# Reading an interface edit by edit: a nanobody against an Rrf2 family transcriptional regulator

The surface covered by the binder is mostly helical, with a greasy centre, a polar and charged rim, and a few loop residues at its edges. It belongs to an Rrf2 family transcriptional regulator from bacteria, and the binder is a nanobody. Every structure here is predicted, and the verdicts on binding rest on interface scores computed from those structures, not on measurements.

Target sequence: MKLAAQVRYGIRILLDLSMHQSRGMVQMGDIASRQNISLKYLEQLIKPIKNAGFVTSKRGPKGGHSLAKSPNKITLAQIIRAFEKKNTPVNILEDTSNYTEHQDSLIWEAWNEAIEAFYNKLEKITLADLSMETTKRIWKNSDLLVFM

Starting nanobody: QVQLVESGGGLVQAGGSLRLSCAASGRTGDIISVGWFRQAPGKEREFVAAINLIDGRSYYADSVKGRFTISRDNAKNTVYLQMNSLKPEDTAVYYCAAIAFNEDPSSPRRFVIYWGQGTQVTVSS

Here is the predicted structure of the unmutated complex.
Amino acid sequence: MKLAAQVRYGIRILLDLSMHQSRGMVQMGDIASRQNISLKYLEQLIKPIKNAGFVTSKRGPKGGHSLAKSPNKITLAQIIRAFEKKNTPVNILEDTSNYTEHQDSLIWEAWNEAIEAFYNKLEKITLADLSMETTKRIWKNSDLLVFM
Amino acid sequence: QVQLVESGGGLVQAGGSLRLSCAASGRTGDIISVGWFRQAPGKEREFVAAINLIDGRSYYADSVKGRFTISRDNAKNTVYLQMNSLKPEDTAVYYCAAIAFNEDPSSPRRFVIYWGQGTQVTVSS
């Protein structure tokens, strides 16, 4: 199981907002620059994040983006789900026209238990937990080039 | 771009209390965390306490846990270190430090640490 690129960058965008929003609304151009991604790619990533209710946006010269929820209310599981069109990072349900035996349901049950455990673990990790770990590592290591 | 000024140090008897202040000025919106460090003569600078301004959480070195409390006043751009039950081994120069965004576009570093000048705390037996 691999972490999709859009999920990884979605997490980085949300962490960037949580760290920078104390200065007011955060501009898309500043996020794109800090994260080293194109503005077009960032605009594509921001859509599912906004649709999930994690980000609020404001137009105009004082506009930009900020978190719509406290960082301790946004979990990694929620972020992953915001980028999935279906229910999981893997395709749990395929075309069922080939299902002929209840033995496949036992394999499917074992698989679903593993997927459920994966999401249950990530449901306990918040954006605030990641941000706190970030600053702890900076305080322990004054070489800020190592820390990203 | 960020200036930190400590105050509140001094001489106190063992068992006493002091409150240190760290006033921030300049681009204070760039600050994401404030910490206190201390350095006794002949020793390395050691971590005391820090507060994350993002979520308000704080954490402490084991040697001061339960005795020291870090807090903030956002309206004054000031972070405090309340030091209770002071011991002679708490004697040190106490430094305020801040993790802030690095605004230098020519630097590869995303964060920079600013340091105050230090304030002396002396705990007599």
């Amino acid at each position: 199981m691999k972490l999709a690129a859009q999920v990884r960058y979605g997490i980085r965008i949300l962490l960037d907002l949580s760290m920078h929003q104390s200065r007011g609304m955060v501009q898309m151009g500043d996020i794109a620059s800090r994260q080293n991604i194109s503005l077009k790619y960032l605009e594509q990533l921001i859509k599912p994040i906004k649709n999930a209710g994690f980000v609020t946006s404001k137009r105009g010269p004082k506009g930009g983006h900020s978190l719509a929820k406290s960082p301790n209310k946004i979990t990694l599981a929620q972020i992953i789900r915001a980028f999935e069109k279906k229910n999981t990072p893997v395709n749990i349900l395929e075309d069922t026209s080939n299902y002929t035996e209840h033995q496949d349901s036992l394999i499917w049950e074992a698989w679903n238990e593993a997927i459920e455990a994966f999401y249950n673990k990530l449901e306990k990790i918040t954006l605030a937990d990641l941000s706190m770990e970030t600053t702890k590592r900076i305080w322990k290591n004054s070489d800020l080039l190592v820390f990203m | 771009q960020v200036q930190l000024v400590e105050s509140g140090g001094g001489l106190v008897q063992a068992g006493g209390s002091l409150r240190l202040s760290c006033a921030a000025s300049g681009r204070t919106g760039d600050i994401i965390s404030v910490g206190w460090f201390r350095q006794a003569p002949g020793k390395e600078r050691e971590f005391v306490a820090a507060i994350n301004l993002i979520d308000g959480r704080s954490y402490y070195a084991d040697s001061v846990k339960g005795r020291f409390t870090i807090s903030r006043d956002n309206a004054k751009n000031t972070v405090y270190l309340q030091m209770n039950s002071l011991k002679p081994e708490d004697t040190a120069v106490y430094y305020c430090a801040a993790i802030a965004f690095n605004e230098d576009p020519s630097s590869p570093r995303r964060f920079v640490i600013y340091w105050g000048q230090g304030t002396q705390v002396t705990v007599s037996s």

Residues are numbered sequentially along each chain shown. In the starting model, the target's Trp139 is the greasy hub, touched by the binder's Phe37, Ala50, Ala97, Ile99 and Ile113. Around it, binder Ile32 and Ile54 meet target Met19, Arg57 pairs with Asp129, and Asp30 and Glu103 pair with Arg23. Each candidate below changes the best design so far.

1. What happens when two CDR2 residues change together, Asn52Ser and Ile54Trp? The pair is predicted to weaken binding, so neither edit is kept. Before, Asn52 hydrogen-bonds to target Thr135 and Ile54 packs against Met19. Afterwards, the model settles on no reliable placement for either new side chain. The bulk of tryptophan may be hard to fit here, though the two edits are not separated.

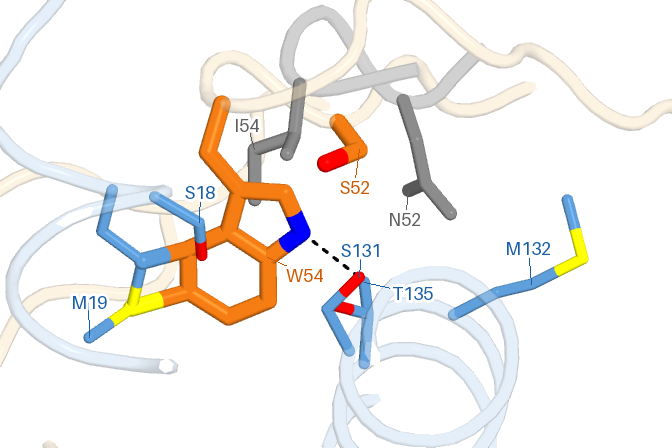
Binder edits Ile54Trp and Asn52Ser near target residues Ser18, Met19, Ser131, Met132 and Thr135, with the old side chains gray, the new ones orange and the target's residues blue. Each close-up shows one of several predicted models, with close polar atoms joined by dashes; some don't hold up in repeat predictions, and the text doesn't count them.

2. Can one greasy side chain stand in for another, with Ile32Leu in CDR1 and Ile99Met in CDR3? Predicted binding is weaker, and the best design so far stays unchanged. Leu32 keeps the contact with target Met19 but loses the one with Thr135. Met99 still touches Thr135, Ile138 and Trp139, just as isoleucine did. The lost Thr135 contact is the only listed difference, and it is thin evidence for a cause.

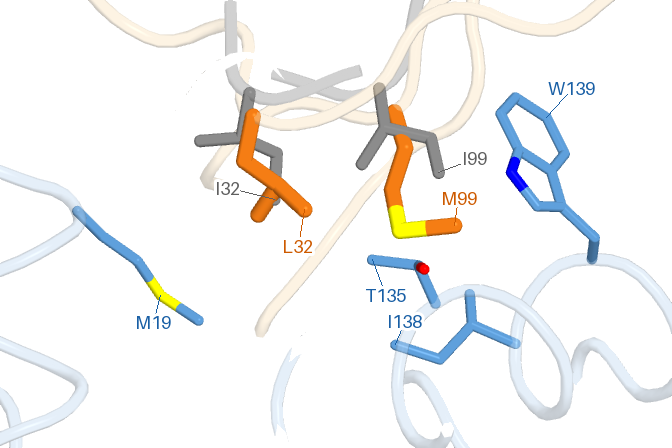
Binder edits Ile99Met and Ile32Leu near target residues Met19, Thr135, Ile138 and Trp139.

3. What if Ile54Ser in CDR2 is combined with Arg110Lys in CDR3? The calculation favors this candidate, and both edits are carried forward. Ile54 had packed on target Met19, while Ser54 makes only light contact with Ser18 and Ser131. Arg110 had bonded to the backbone of Arg34 while sitting near the like-charged Arg12; Lys110 rests against Met148 instead. A small polar side chain perhaps suits the serines near position 54, but the gain belongs to the pair.

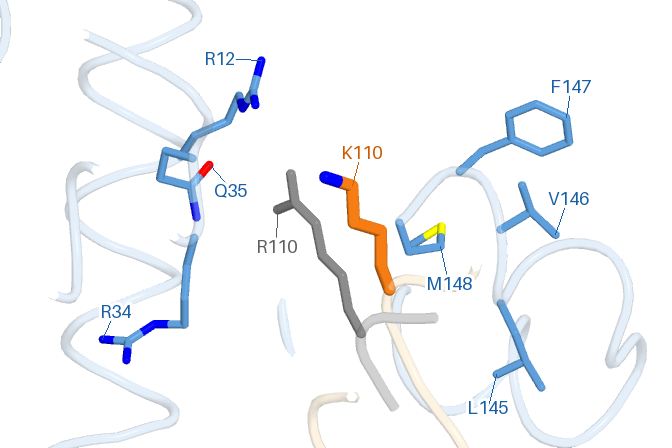
Binder edit Arg110Lys near target residues Arg12, Arg34, Gln35, Leu145, Val146, Phe147 and Met148.

4. How do Gly35Leu in CDR1 and Ala98Asp in CDR3 fare together? They are strongly disfavored by the calculation and are dropped. Both original residues lie lightly against target Trp139, and neither replacement is placed with confidence. Leucine adds bulk where glycine had no side chain, and aspartate brings a charge close to a greasy hub; either could plausibly disturb the fit.

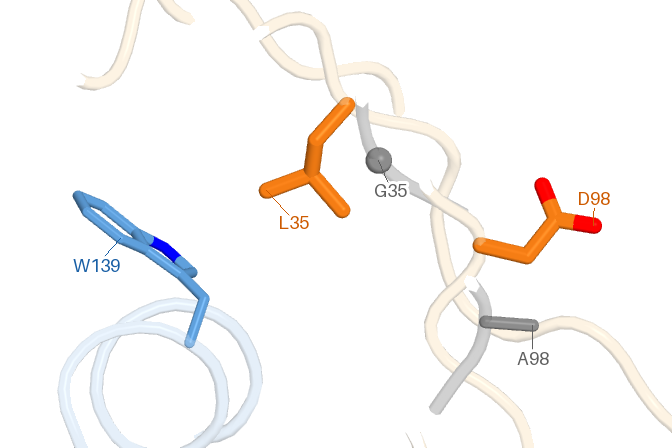
Binder edits Gly35Leu and Ala98Asp near target residue Trp139.

5. What is the effect of Gly29Gln in CDR1, Arg57Trp in CDR2 and Pro108Met in CDR3? The predicted effect is negative, and the three edits are set aside. Gln29 gains a contact with target Arg23, and position 108 has no steady contact either way. Trp57 keeps only Met132, giving up the salt bridge with Asp129 and both the packing and the backbone hydrogen bond at Ala128. That is the most visible loss, but new hydrogen bonds from Ser54 and Tyr59 accompany it, and the trial cannot assign blame.

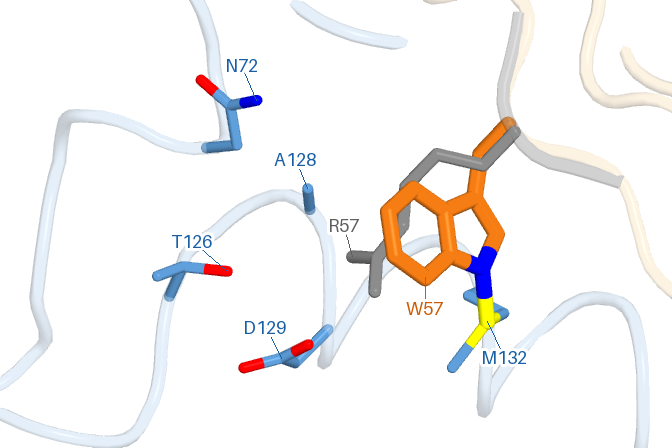
Binder edit Arg57Trp near target residues Asn72, Thr126, Ala128, Asp129 and Met132.

6. Do Gly29Lys in CDR1 and Phe101Tyr in CDR3 shift the balance? Predicted binding is about the same, so the best design so far is retained. At position 29 the binder's backbone, not the new lysine side chain, now hydrogen-bonds to target Arg23. Tyr101 leaves Met19 and His20 for Arg34. Contacts are exchanged rather than clearly added, which may be why little changes.

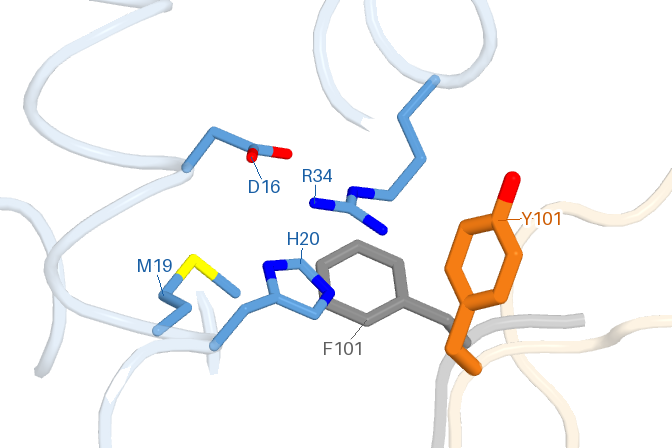
Binder edit Phe101Tyr near target residues Asp16, Met19, His20 and Arg34.

7. What do Ser33Glu in CDR1, with Asp55Phe and Ser58Ala in CDR2, bring? Together they are predicted to strengthen binding, and all three are carried forward. Glu33 hydrogen-bonds to both Thr135 and Trp139 of the target, where Ser33 bonded only to Trp139. Phe55 packs on Pro71, Ala128 and Ser131, where Asp55 made only slight contact. Ala58 gives up a light touch on Met132, and Asn52 loses its bond to Thr135. A broad aromatic ring probably suits the nonpolar Pro71 and Ala128 better than a charge does, but no edit is isolated.

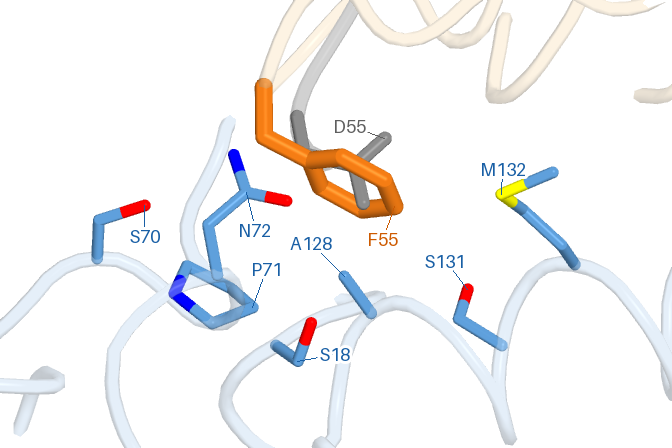
Binder edit Asp55Phe near target residues Ser18, Ser70, Pro71, Asn72, Ala128, Ser131 and Met132.

8. Does Gly29Tyr in CDR1 alongside Ile99Met in CDR3 change the outlook? The calculation sees essentially no difference, and neither edit is adopted. Tyr29 touches target Ser22 and Arg23 as lightly as glycine did. Met99 again keeps Thr135, Ile138 and Trp139, so methionine appears able to fill much the same greasy role here.

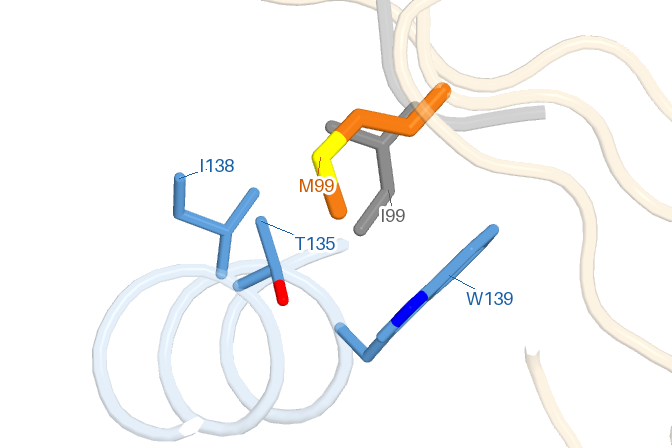
Binder edit Ile99Met near target residues Thr135, Ile138 and Trp139.

9. What follows from three CDR3 edits, Arg109His, Lys110Val and Ile113Met? Predicted binding is weaker, and the trio is rejected. Arg109 loses its contact with target Leu145, and Lys110 loses Met148. Met113 holds on to Ile138 and Trp139 but not Ser142. Histidine and valine are shorter than the residues they replace and may not reach as far; how much each edit matters is unknown.

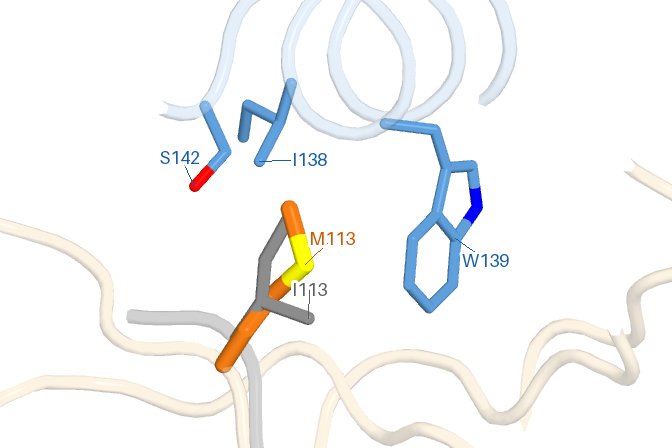
Binder edit Ile113Met near target residues Ile138, Trp139 and Ser142.

10. How does a set of mostly smaller greasy changes behave: Ile32Val in CDR1, Ala50Gly in CDR2 and Ile113Leu in CDR3? It is expected to hurt, and the best design so far stands. Val32 actually packs more firmly on target Met19 than Ile32 did. Gly50 loses a light contact with Trp139, while Leu113 keeps Trp139 but swaps Ile138 and Ser142 for Leu145. The losses near the hub may outweigh the gain at Met19.

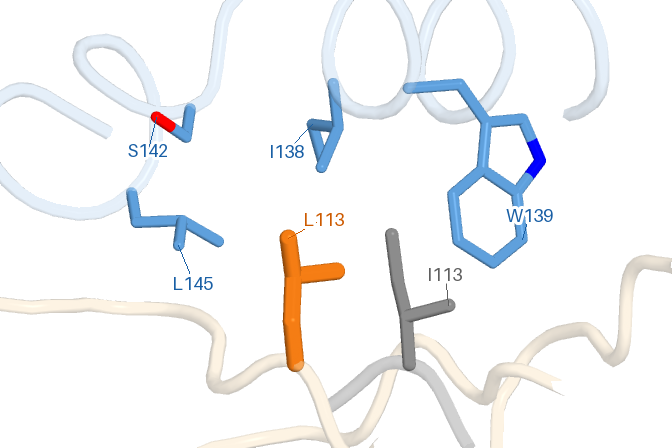
Binder edit Ile113Leu near target residues Ile138, Trp139, Ser142 and Leu145.

11. What becomes of the interface with Phe55Ile in CDR2 and Ile113Ser in CDR3? Binding is predicted to weaken greatly, and both edits are discarded. Ile55 still packs on target Pro71 and Ala128 but not Ser131. Ser113 has no steady contact, whereas Ile113 met Ile138, Trp139 and Ser142. A small polar serine is likely a poor substitute for a greasy side chain there. Contacts with Arg23 from Phe101 and Glu103 also disappear, so the damage is not confined to one site.

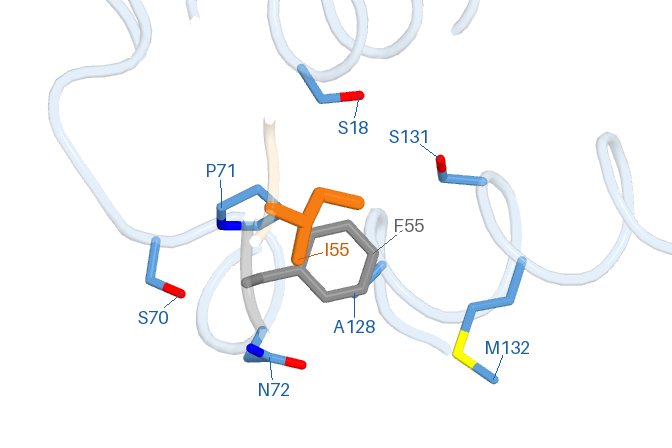
Binder edit Phe55Ile near target residues Ser18, Ser70, Pro71, Asn72, Ala128, Ser131 and Met132.

12. And Ile32Val in CDR1 with Phe111Tyr in CDR3? This candidate is favored by the calculation, and both edits are carried forward. Val32 packs on target Met19 and His20. Tyr111 keeps Met19 and Ile138, and adds packing and a hydrogen bond at His20; tyrosine's polar group, absent from phenylalanine, probably makes that bond possible. Asn52 and Ser54 also gain bonds to the target's backbone, at Ser18 and at Met19 and Gln21, while Asp30 loses its salt bridge with Arg23.

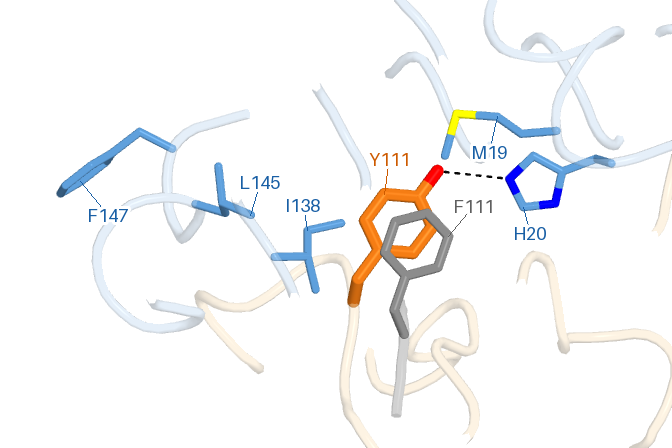
Binder edit Phe111Tyr near target residues Met19, His20, Ile138, Leu145 and Phe147.

13. Can Arg57Phe in CDR2 and Ala97Met in CDR3 improve on that? Predicted binding is roughly unchanged, so they are not taken up. Phe57 packs on target Pro71, Asn72 and Ala128 but forfeits the salt bridge with Asp129. Met97 stays on Trp139, which also gains packing from Phe47 but loses its hydrogen bond with Glu33. New greasy contact may offset the lost polar ones.

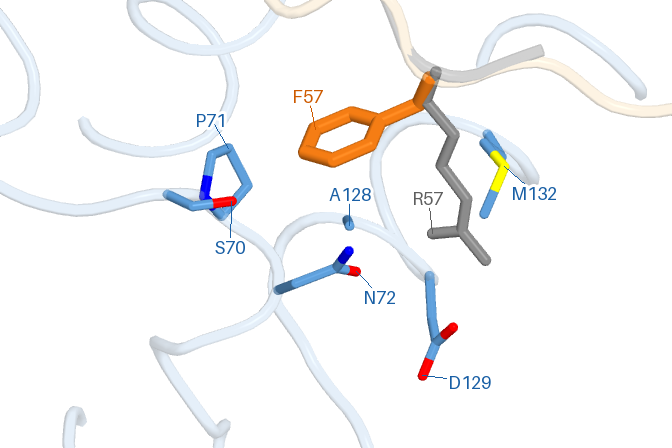
Binder edit Arg57Phe near target residues Ser70, Pro71, Asn72, Ala128, Asp129 and Met132.

14. What if the aromatic residues are altered, with Phe55Trp in CDR2 and Tyr111Val in CDR3? The predicted effect is strongly negative, and the best design so far is kept. Trp55 trades target Gln21 and Leu67 for Ala128 and Ser131. Val111 retains Ile138 but loses Met19 and His20, including the hydrogen bond, which valine's side chain cannot make. That loss is a likely contributor, though the edits are not separated.

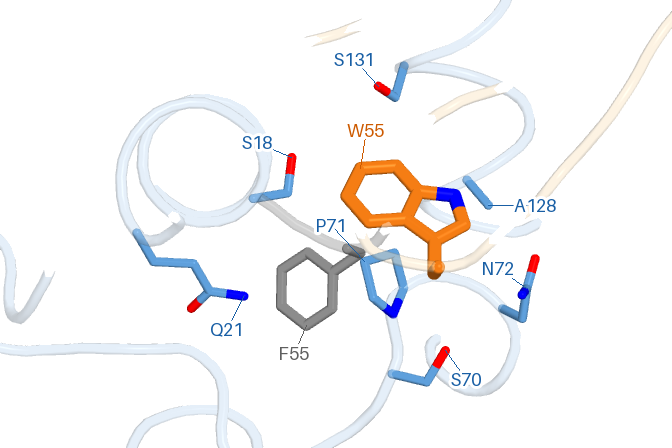
Binder edit Phe55Trp near target residues Ser18, Gln21, Ser70, Pro71, Asn72, Ala128 and Ser131.

15. How do Ser54His in CDR2 and Arg109Tyr in CDR3 perform? Predicted binding is far weaker, and neither is retained. Ser54 had hydrogen-bonded to the target's backbone at Met19, Gln21 and Ser22; His54 only grazes this stretch. Tyr109 packs on Leu144 and Leu145 but loses arginine's salt bridge with Asp143, since it lacks the positive charge. Either loss could matter.

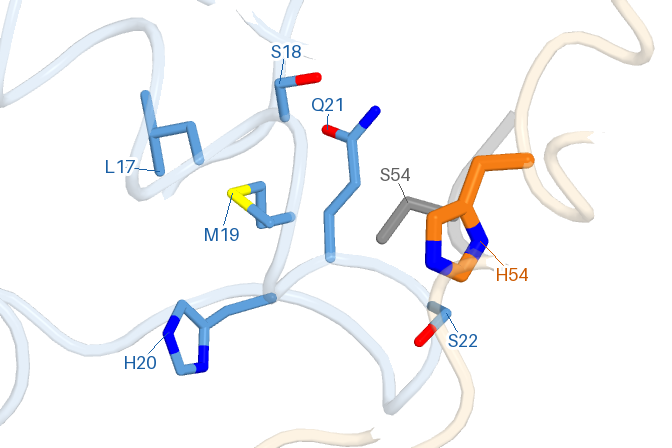
Binder edit Ser54His near target residues Leu17, Ser18, Met19, His20, Gln21 and Ser22.

16. What do the CDR3 edits Arg109Asn and Lys110Trp do? They are expected to hurt badly, and both are dropped. Asn109 makes no steady contact, so the salt bridge with target Asp143 is gone. Trp110 packs on Met19 and Ile138 instead of bonding to the backbone of Arg34 and resting on Met148. The whole binder also shifts, so the drop cannot be traced to one contact.

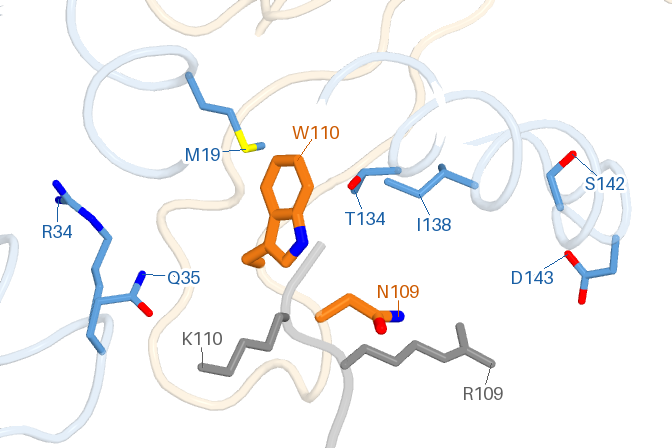
Binder edits Lys110Trp and Arg109Asn near target residues Met19, Arg34, Gln35, Thr134, Ile138, Ser142 and Asp143.

17. Do charges help at Val32Asp in CDR1 and Ser54Arg in CDR2? The calculation disfavors the pair by a wide margin, and the best design so far remains. Asp32 abandons target Met19 and His20 for a faint touch on Thr135; a charged side chain is probably a poor partner for greasy Met19. Arg54 packs on Met19 but loses serine's backbone hydrogen bonds, and the pose moves.

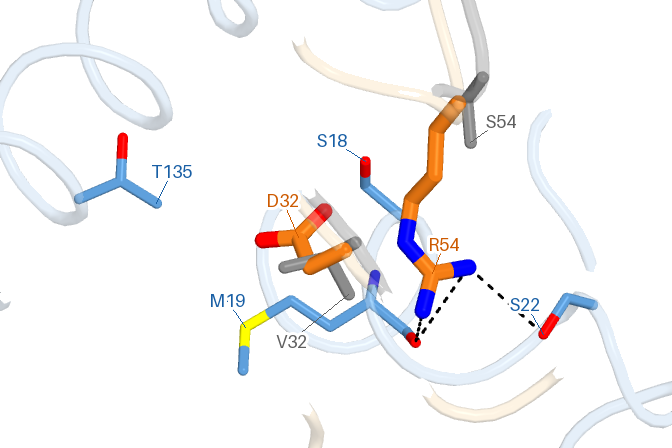
Binder edits Ser54Arg and Val32Asp near target residues Ser18, Met19, Ser22 and Thr135, with the old binder laid onto the new pose.

The overall best is therefore the candidate that added Ile32Val and Phe111Tyr to the earlier gains. It also carries Ser33Glu, Ile54Ser, Asp55Phe, Ser58Ala and Arg110Lys, and its predicted binding is far stronger than the starting design's.

Final nanobody: QVQLVESGGGLVQAGGSLRLSCAASGRTGDIVEVGWFRQAPGKEREFVAAINLSFGRAYYADSVKGRFTISRDNAKNTVYLQMNSLKPEDTAVYYCAAIAFNEDPSSPRKYVIYWGQGTQVTVSS

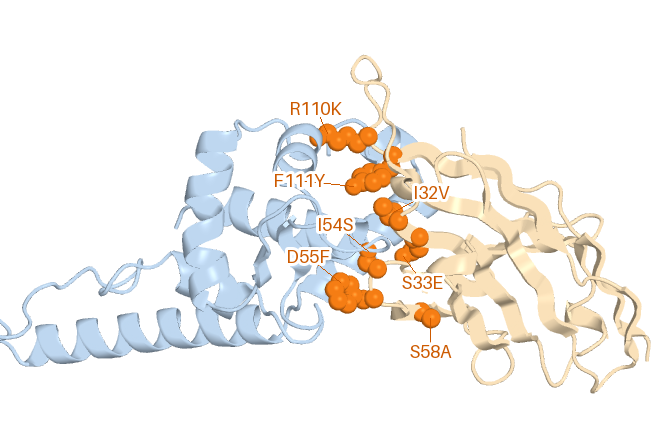
The whole final complex, with the target pale blue, the binder pale orange and the side chains that differ from the start shown as orange spheres.

What does this target want from a binder? The predictions favor a greasy core against Trp139 and Ile138, supplied by binder positions 99 and 113. Methionine at 99 looks tolerable in one pairing; at 113, methionine, leucine and serine all appear only in losing sets. Small residues at 35 and 98 seem the safer choice. Position 32 favors a compact greasy side chain facing Met19, and position 111 a tyrosine that can both pack and hydrogen-bond at His20.

At the rim, position 54 favors small, polar serine, with tryptophan, histidine and arginine all found in weaker candidates. Phenylalanine is the best choice seen at 55, and glutamate at 33 belongs to an improving set. Positive charge at 109 and 110 fits the best model, facing Asp143 and the backbone of Arg34. Arginine at 57 pairs with Asp129, yet phenylalanine there costs little in its one pairing, so that salt bridge may not be essential. Changes at 29 bring no predicted gain. The things to avoid are charge beside Met19, bulk at 54 and lost greasy contact at 113. Because edits were always tried in groups, these remain leanings, not proofs, and whether any of these designs truly binds is unknown.